# Fitting a minibinder to a DUF3783 protein

How does a binder grip a surface where charged, polar and greasy side chains lie side by side? Nonpolar groups gain from being covered, but polar groups give up water on binding and need partners in return. This is the problem posed by our target, a DUF3783 domain-containing protein from Robinsoniella, or possibly one domain of it.

Target sequence: MKSSTCVLLYGLKDTPKGEKVKAVLKKMGIEAKDIPLEEYYQPIGLLAGIPGFQKEERKYTGGGFPDEMMVMHLNSSQVDALLARFRQEGVERIDLKAIITEFNRSWNSLQLYLELHKEHETMTRRNP

Starting binder, 78 residues: MRELTPEEALEKLKSPEVQEYLAKKEPGLAERIIKKVEKAAKEGDPSAKFLFREDKDGILLLILVDDLIYRIKAKKKR

Predicted starting complex, target first:
């Protein structure tokens, strides 16, 4: 039960923005995890501490994502509170955000990033 | 995908198949999303956006409100 909430962070490690994000999460009692590149093949459910996932033996050796990404093992009420707190504390927007669901928890970080990037492009329609 | 007005998005959100989908995901989630869409409609929020697609397998509804994209993929009942 204690590991039922956390937030996975991508592209924010060692940045001023990432430190603001982690400070807010700490104040709210939510565990923050900066996901290292070599773990990008792991199911995001495994990274979030959800039981029942088989560890992927391959290590990712490619580059990081060109965008920040935040993956939340939180319910919708907790997400609303988190985003409101970011606004209160002046944390800049993170465009690629997802809640972990029964559907996506078996995806790895690469699969999720591609889907979120496509979704974001579709919703914002930048330079067709 | 077809762009919806806020009113059309509310209609889709209130449909039985979407309500059932959202209830399975989280109790109260549908109400929370509906309230956000209603607020966006009342305030004329230009950043809110709603996209819809229907095919043989069901519907896909994308809702951008409150700096979140809700993805709703509901199957049709038969």
């Amino acid at each position: 039960m204690k590991s039922s909430t956390c937030v996975l962070l991508y592209g924010l490690k060692d940045t001023p923005k990432g430190e603001k994000v982690k400070a807010v999460l700490k104040k709210m009692g939510i565990e923050a995890k900066d996901i290292p590149l070599e773990e990008y093949y792991q199911p995001i459910g495994l990274l979030a501490g959800i039981p029942g996932f088989q560890k992927e033996e391959r290590k990712y050796t490619g580059g990081g994502f060109p965008d920040e990404m935040m993956v939340m093992h939180l319910n919708s009420s907790q997400v609303d509170a988190l985003l409101a707190r970011f606004r209160q504390e002046g944390v800049e927007r993170i465009d690629l955000k997802a809640i972990i669901t029964e559907f996506n928890r078996s995806w790895n970080s690469l699969q999720l990033y591609l889907e979120l990037h496509k979704e974001h492009e579709t919703m914002t329609r930048r330079n067709p | 995908m077809r762009e919806l007005t806020p009113e059309e998005a509310l209609e889709k959100l209130k449909s039985p198949e979407v309500q059932e989908y959202l209830a399975k995901k989280e109790p109260g989630l549908a109400e929370r999303i509906i309230k956000k869409v209603e607020k966006a409609a009342k305030e004329g929020d230009p950043s809110a956006k709603f996209l819809f697609r229907e095919d043989k397998d069901g519907i896909l509804l994308l809702i951008l409100v409150d700096d979140l994209i809700y993805r709703i993929k509901a199957k049709k009942k038969r």

None of these binders has been made or tested, and all structures and binding effects are computed. Each design adds a mutation to the binder and is compared with the best design so far.

## 1. Leu62→Ile

The binder's Leu62, on its second strand, rests against Met123 in a target helix. What happens if we substitute its isomer, isoleucine?

Prediction: The design binds worse in the model, and the starting binder stays. No reliable pose emerges, so we can only suspect that branching nearer the backbone spoils the fit.

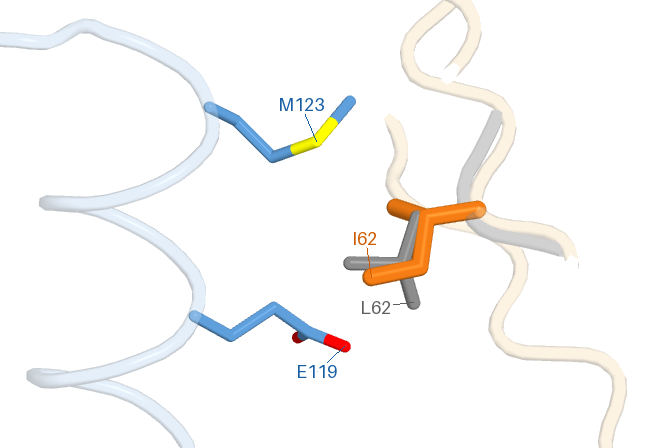
Leu62→Ile is overlaid on the earlier pose near Glu119 and Met123, with the old side chain gray, the new one orange and target residues blue. Each close-up shows one of several predicted models, with close polar atoms joined by dashes; the text follows the consensus of the predictions, so the two can differ.

## 2. Leu29→Lys

Leu29, in the binder's third helix, only grazes the target's Ser76. What does a positive charge do here?

Prediction: The mutation is computed to be unfavorable and is dropped. The binder's placement becomes uncertain, perhaps because lysine is harder than leucine to accommodate away from water.

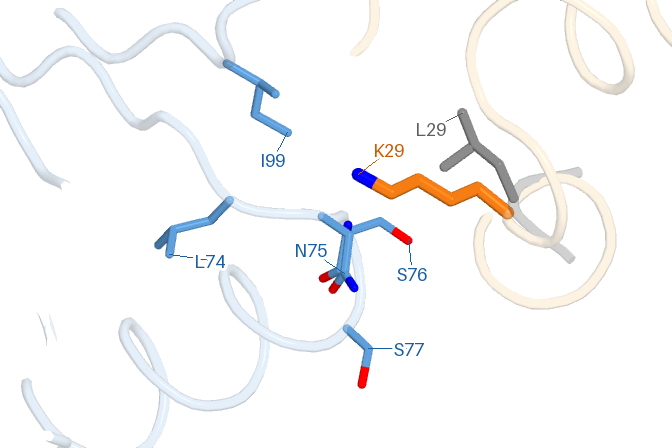
Leu29→Lys is overlaid on the earlier pose near the target's Leu74, Asn75, Ser76, Ser77 and Ile99.

## 3. Leu68→Met

From the binder's third strand, Leu68 meets the target's Val79 and Leu83. How does an unbranched side chain compare?

Prediction: Predicted affinity is higher, and Met68 is carried forward. It keeps those neighbors and also reaches the target's Lys97 and Ile99. A longer, flexible chain probably covers more of this largely nonpolar patch.

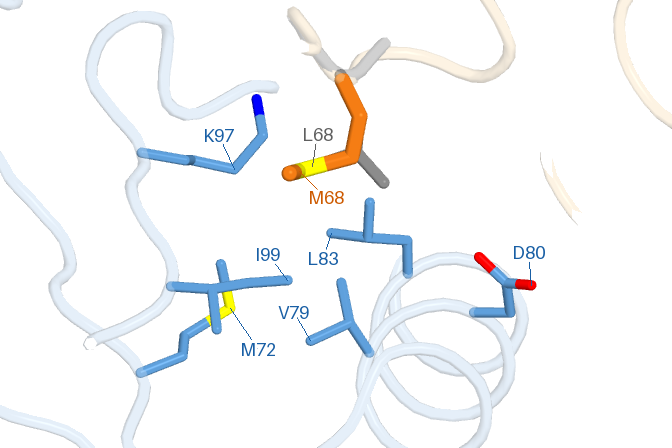
Leu68→Met is shown with the target's Met72, Val79, Asp80, Leu83, Lys97 and Ile99.

## 4. Glu26→Tyr

Glu26, in a binder loop, lies against the target's Asn75 and Ser76 and hydrogen-bonds to the serine's side chain and backbone. What if an aromatic ring with a hydroxyl takes its place?

Prediction: This design is predicted to bind much worse and is set aside. It has no dependable pose. A bulky phenol probably cannot reproduce the carboxylate's hydrogen bonds.

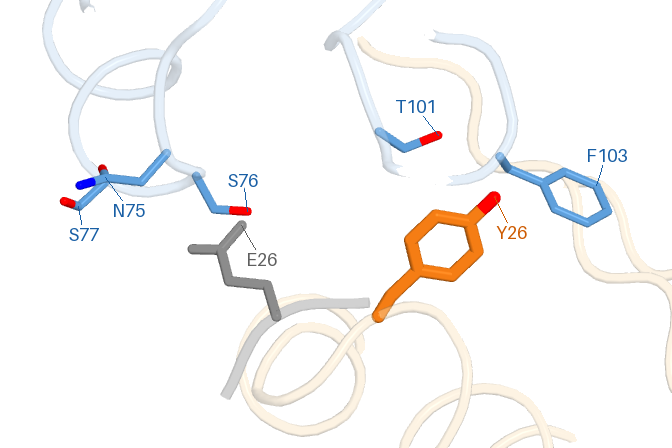
Glu26→Tyr is shown with the target's Asn75, Ser76, Ser77, Thr101 and Phe103.

## 5. Leu62→Ile

With Met68 now present, how does isoleucine fare in place of the Leu62 that touches the target's Met123?

Prediction: Again predicted affinity is lower, so leucine stays. This time we have a pose, and Ile62 still touches Met123. The contacts do not explain the loss, though shape remains a plausible cause.

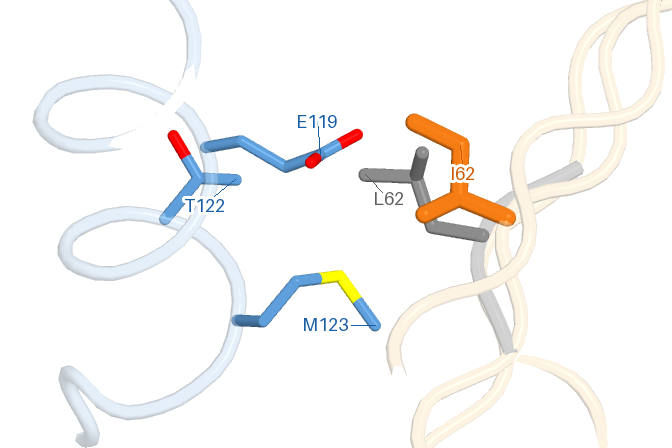
Leu62→Ile is shown with the target's Glu119, Thr122 and Met123.

## 6. Glu26→Ala

Alanine trims Glu26 to a methyl group, removing the carboxylate that faces the target's Asn75 and Ser76. What follows?

Prediction: The mutation is computed to be strongly unfavorable and is not kept. The model cannot place the binder with confidence. Alanine is too small to clash, so the lost bonding to Ser76 is the likelier cause.

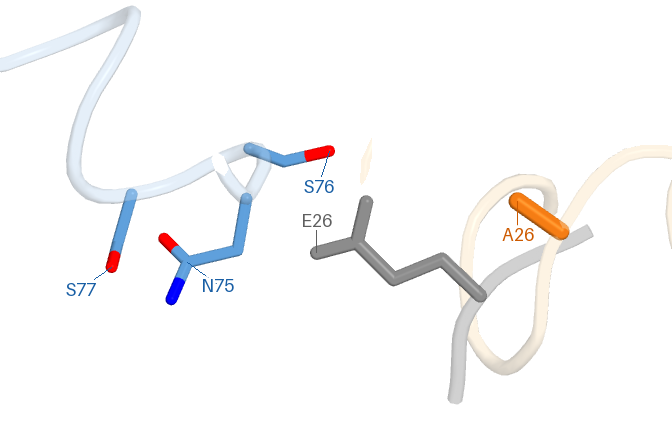
Glu26→Ala is shown with the target's Asn75, Ser76 and Ser77.

## 7. Glu26→Asn

Asparagine can also form hydrogen bonds. How does it serve where Glu26 engages the target's Ser76?

Prediction: Glutamate stays, because predicted affinity is much lower with asparagine, and the pose is again unresolved. The amide is shorter and neutral, which suggests that the site needs reach, charge or both.

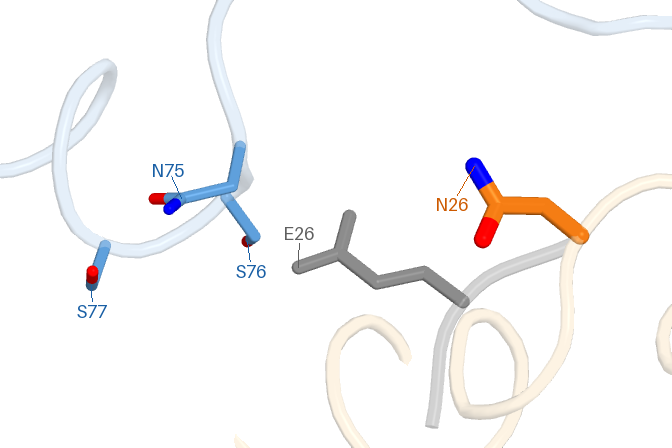
Glu26→Asn is shown beside the target's Asn75, Ser76 and Ser77.

## 8. Glu3→Tyr

Glu3, in the loop at the binder's N-terminus, has no consistent contact with the target. What does a large ring do there?

Prediction: The design is predicted to bind worse and is discarded. Tyr3 only brushes the target's Thr122 and Arg125. Such light contact probably offers little, but it does not account for the decline.

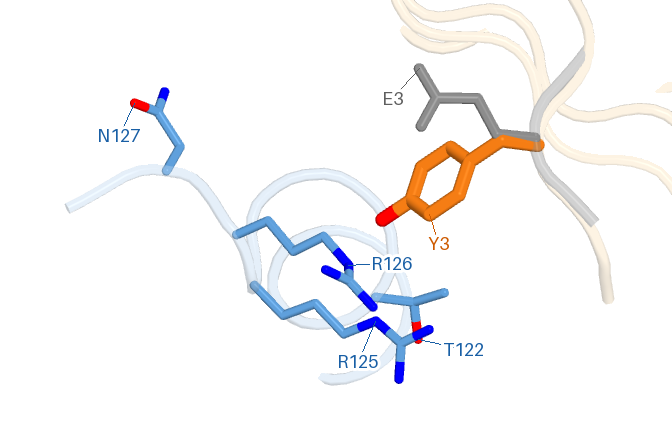
Glu3→Tyr is shown with the target's Thr122, Arg125, Arg126 and Asn127.

## 9. Arg71→Val

On the binder's third strand, Arg71 forms a salt bridge with the target's Glu115 and leans on Glu119. Valine generally suits strands, so how does the trade come out?

Prediction: It is computed to be very unfavorable, and Arg71 remains. No trustworthy pose is found. A short hydrocarbon presumably leaves these target acids without their positive partner.

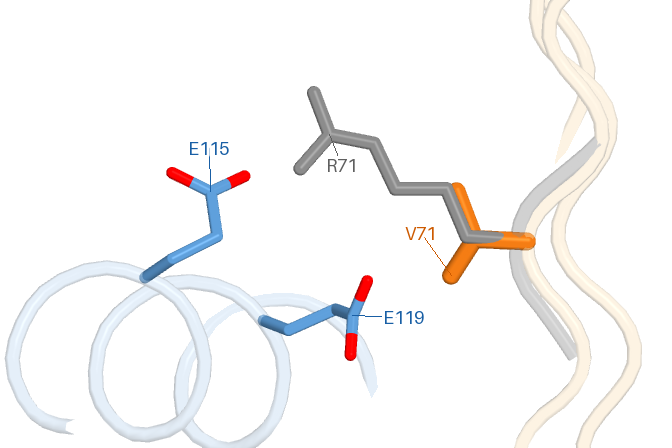
Arg71→Val is overlaid on the earlier pose near the target's Glu115 and Glu119.

## 10. Leu29→Met

We return to Leu29 and its faint contact with the target's Ser76. What does methionine make of this position?

Prediction: Predicted affinity is essentially unchanged, so Leu29 stays. Met29 sits more fully against Ser76. The binder's Glu26 gains a hydrogen bond to the target's Ser77 backbone, and the binder's Tyr70 gains one to the target's Asp80. Meanwhile Met68 exchanges the target's Val79 and Leu83 for Met72. Gains and losses may simply cancel.

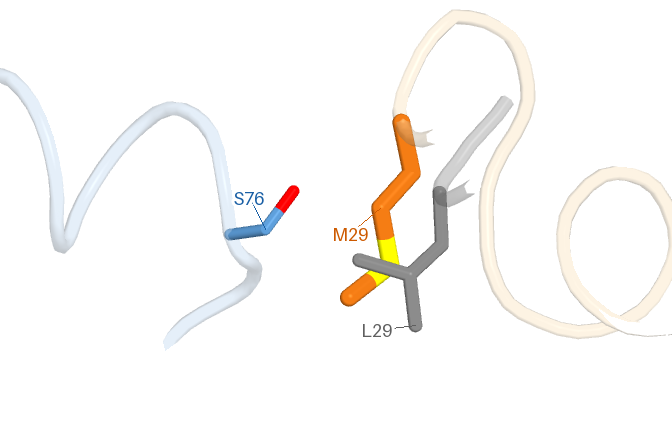
Leu29→Met is shown with the target's Ser76.

## 11. Leu62→Met

Leu62 still lies against the target's Met123. What if its side chain has no branch at all?

Prediction: The mutation is computed to be favorable, and Met62 joins Met68 in the best design so far. It contacts the target's Glu119 as well as Met123. Together with the isoleucine results, this suggests that reach and flexibility suit the position, while branching near the backbone does not.

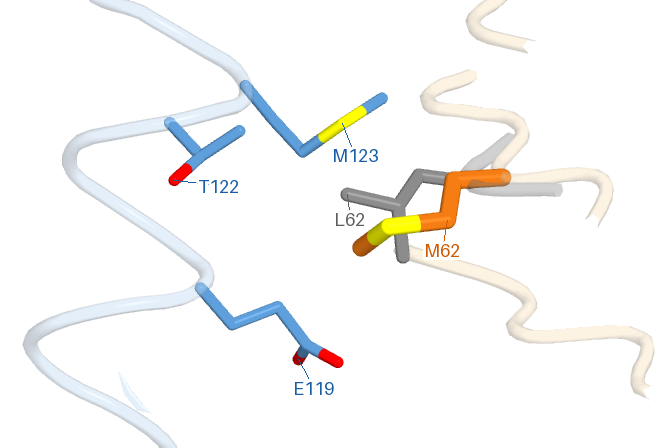
Leu62→Met is shown with the target's Glu119, Thr122 and Met123.

## 12. Glu26→Ala

Glu26 still touches the target's Asn75 and hydrogen-bonds to Ser76. With both methionines in place, what does alanine do?

Prediction: The design is predicted to bind worse, though the drop is smaller than before, and glutamate is retained. Ala26 has no lasting target contact. The binder's Leu51 and Met62 pick up the target's Thr122, and Met68 picks up Met72, but this packing apparently cannot replace the hydrogen bonds.

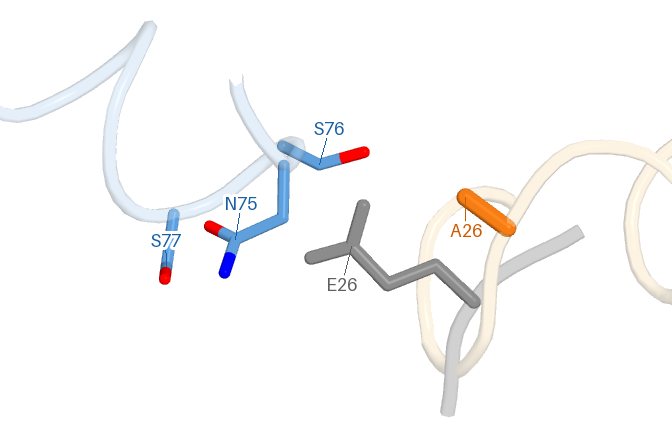
Glu26→Ala, in the binder carrying Met62, is shown with the target's Asn75, Ser76 and Ser77.

## 13. Lys49→Leu

Lys49, on the binder's first strand, lies along the target's Met123 and hydrogen-bonds to the backbone of Arg125. How does a purely nonpolar side chain compare?

Prediction: Predicted affinity is far lower, so Lys49 stays. The pose is too uncertain to read. Lysine probably does double duty, packing with its carbon chain and bonding through its amine, whereas leucine can only pack.

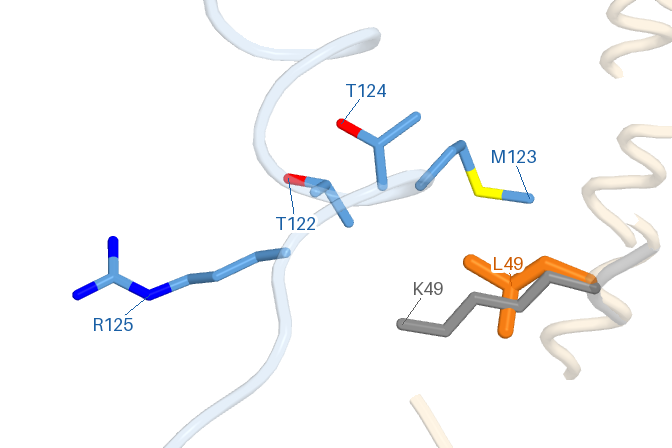
Lys49→Leu is overlaid on the earlier pose near the target's Thr122, Met123, Thr124 and Arg125.

## 14. Glu26→Asn

In this same background, what happens when asparagine replaces Glu26 against the target's Asn75 and Ser76?

Prediction: Once more the mutation is computed to be strongly unfavorable and is left behind. Asn26 just skims Ser76, without the hydrogen bonds. The binder's Lys49 gains a bond to the target's Met123 backbone, and Met62 meets the target's Thr122, yet neither seems to compensate.

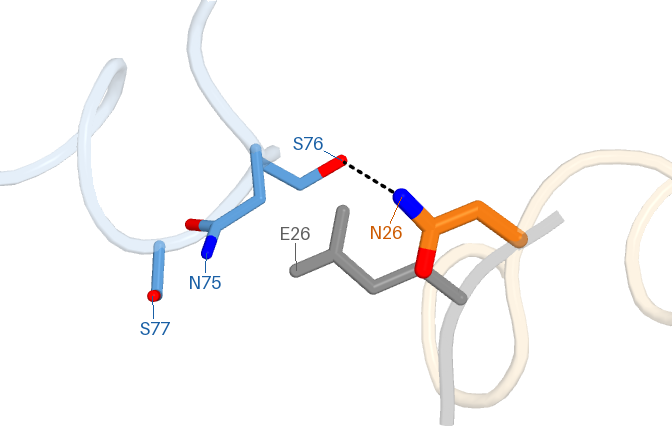
Glu26→Asn, in the binder carrying Met62, is shown with the target's Asn75, Ser76 and Ser77.

## 15. Ile69→Met

Ile69, on the binder's third strand, contacts the target's Glu119 and Met123. What does methionine do here?

Prediction: This design is predicted to bind worse, and Ile69 is kept. Met69 touches the same residues. Elsewhere, the binder's Lys49, Met68 and Arg71 add contacts with the target's Met123 backbone, Ile99 and Glu119, respectively. The contacts therefore leave the loss unexplained, though isoleucine may hold the strand more firmly.

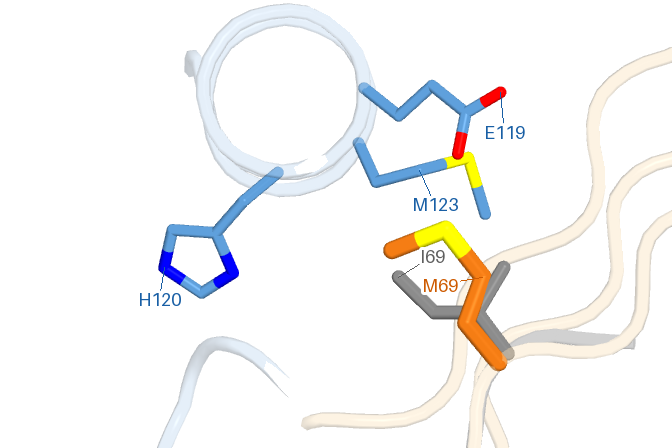
Ile69→Met is shown with the target's Glu119, His120 and Met123.

## 16. Leu64→Trp

Leu64, on the binder's second strand, also touches the target's Met123. What comes of putting the largest side chain there?

Prediction: Predicted affinity is lower, and leucine remains. Trp64 spreads across the target's His120, Met123 and Thr124, and the binder's Lys49 and Met68 gain contacts too. However, the binder's Ile69 loses the target's Glu119. The ring may disturb its neighbors' fit, so more contact need not mean better predicted binding.

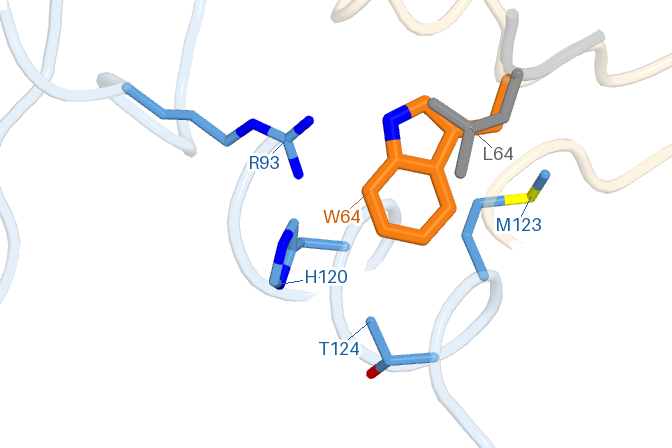
Leu64→Trp is shown with the target's Arg93, His120, Met123 and Thr124.

## 17. Lys25→Ile

Lys25, in the binder's second helix, makes only glancing contact with Thr101 in a target loop. What happens when a compact hydrocarbon replaces it?

Prediction: The design is predicted to bind much better, and Ile25 is kept. It settles against the target's Thr101 and Phe103, and the binder's Tyr21 and Lys24 now meet Phe103 too. Replacing a charge with a nonpolar group probably lets this helix cover the aromatic ring.

The binder's Lys49 also gains a bond to the target's Met123 backbone. The predicted gain comes even though the binder's Leu64, Asp66 and Met68 lose their respective contacts with the target's Met123, Arg87 and Val79.

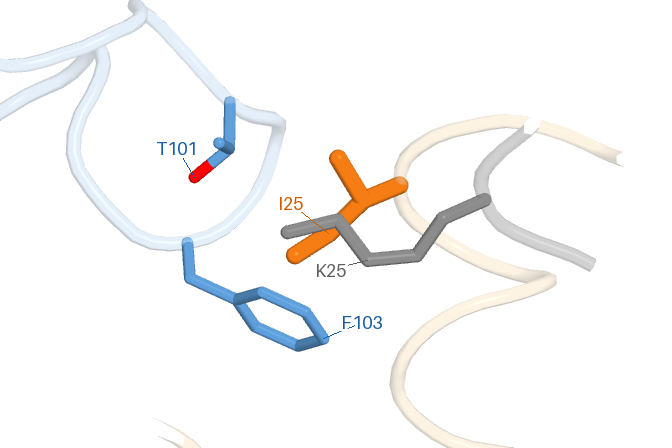
Lys25→Ile is shown with the target's Thr101 and Phe103.

## What does this target want from a binder?

The best design overall carries Lys25→Ile + Leu62→Met + Leu68→Met. It is predicted to bind far better than the starting binder, with a confidently modelled interface.

Final sequence: MRELTPEEALEKLKSPEVQEYLAKIEPGLAERIIKKVEKAAKEGDPSAKFLFREDKDGILLMILVDDMIYRIKAKKKR

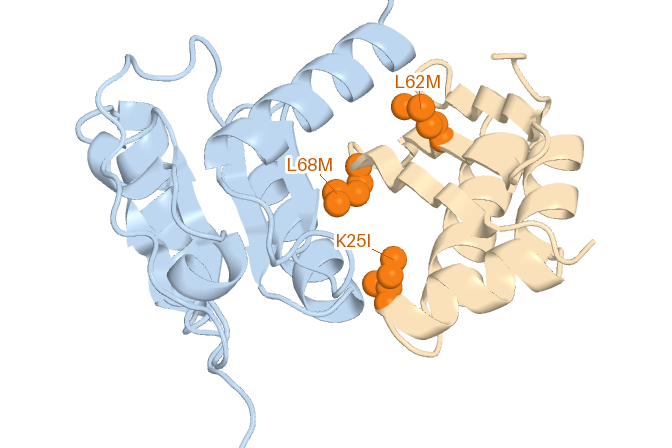
The final complex is shown with the target pale blue, the binder pale orange and the mutated side chains as orange spheres.

The predictions favor nonpolar side chains matched to each patch. The binder's Ile25 covers the target's Thr101 and Phe103. Flexible methionine suits binder position 62, against the target's Glu119 and Met123, and position 68, which ends up against the target's Met72 and Ile99. At 69, isoleucine is preferred.

They also favor keeping the binder's long, charged side chains: Glu26 for hydrogen bonds to the target's Ser76, Lys49 for the target backbone around Met123, and Arg71 for salt bridges to the target's Glu115 and Glu119. The binder's Arg32 and Lys36 pair with the target's Asp80, and its Asp67 with the target's Arg93 and Lys97, although no mutation probes these pairs.

What should a binder avoid? The predictions weigh most heavily against replacing Glu26, Lys49 or Arg71 with side chains that cannot reproduce their polar contacts. They also disfavor lysine at 29, isoleucine at 62, methionine at 69 and bulky rings at 3 or 64.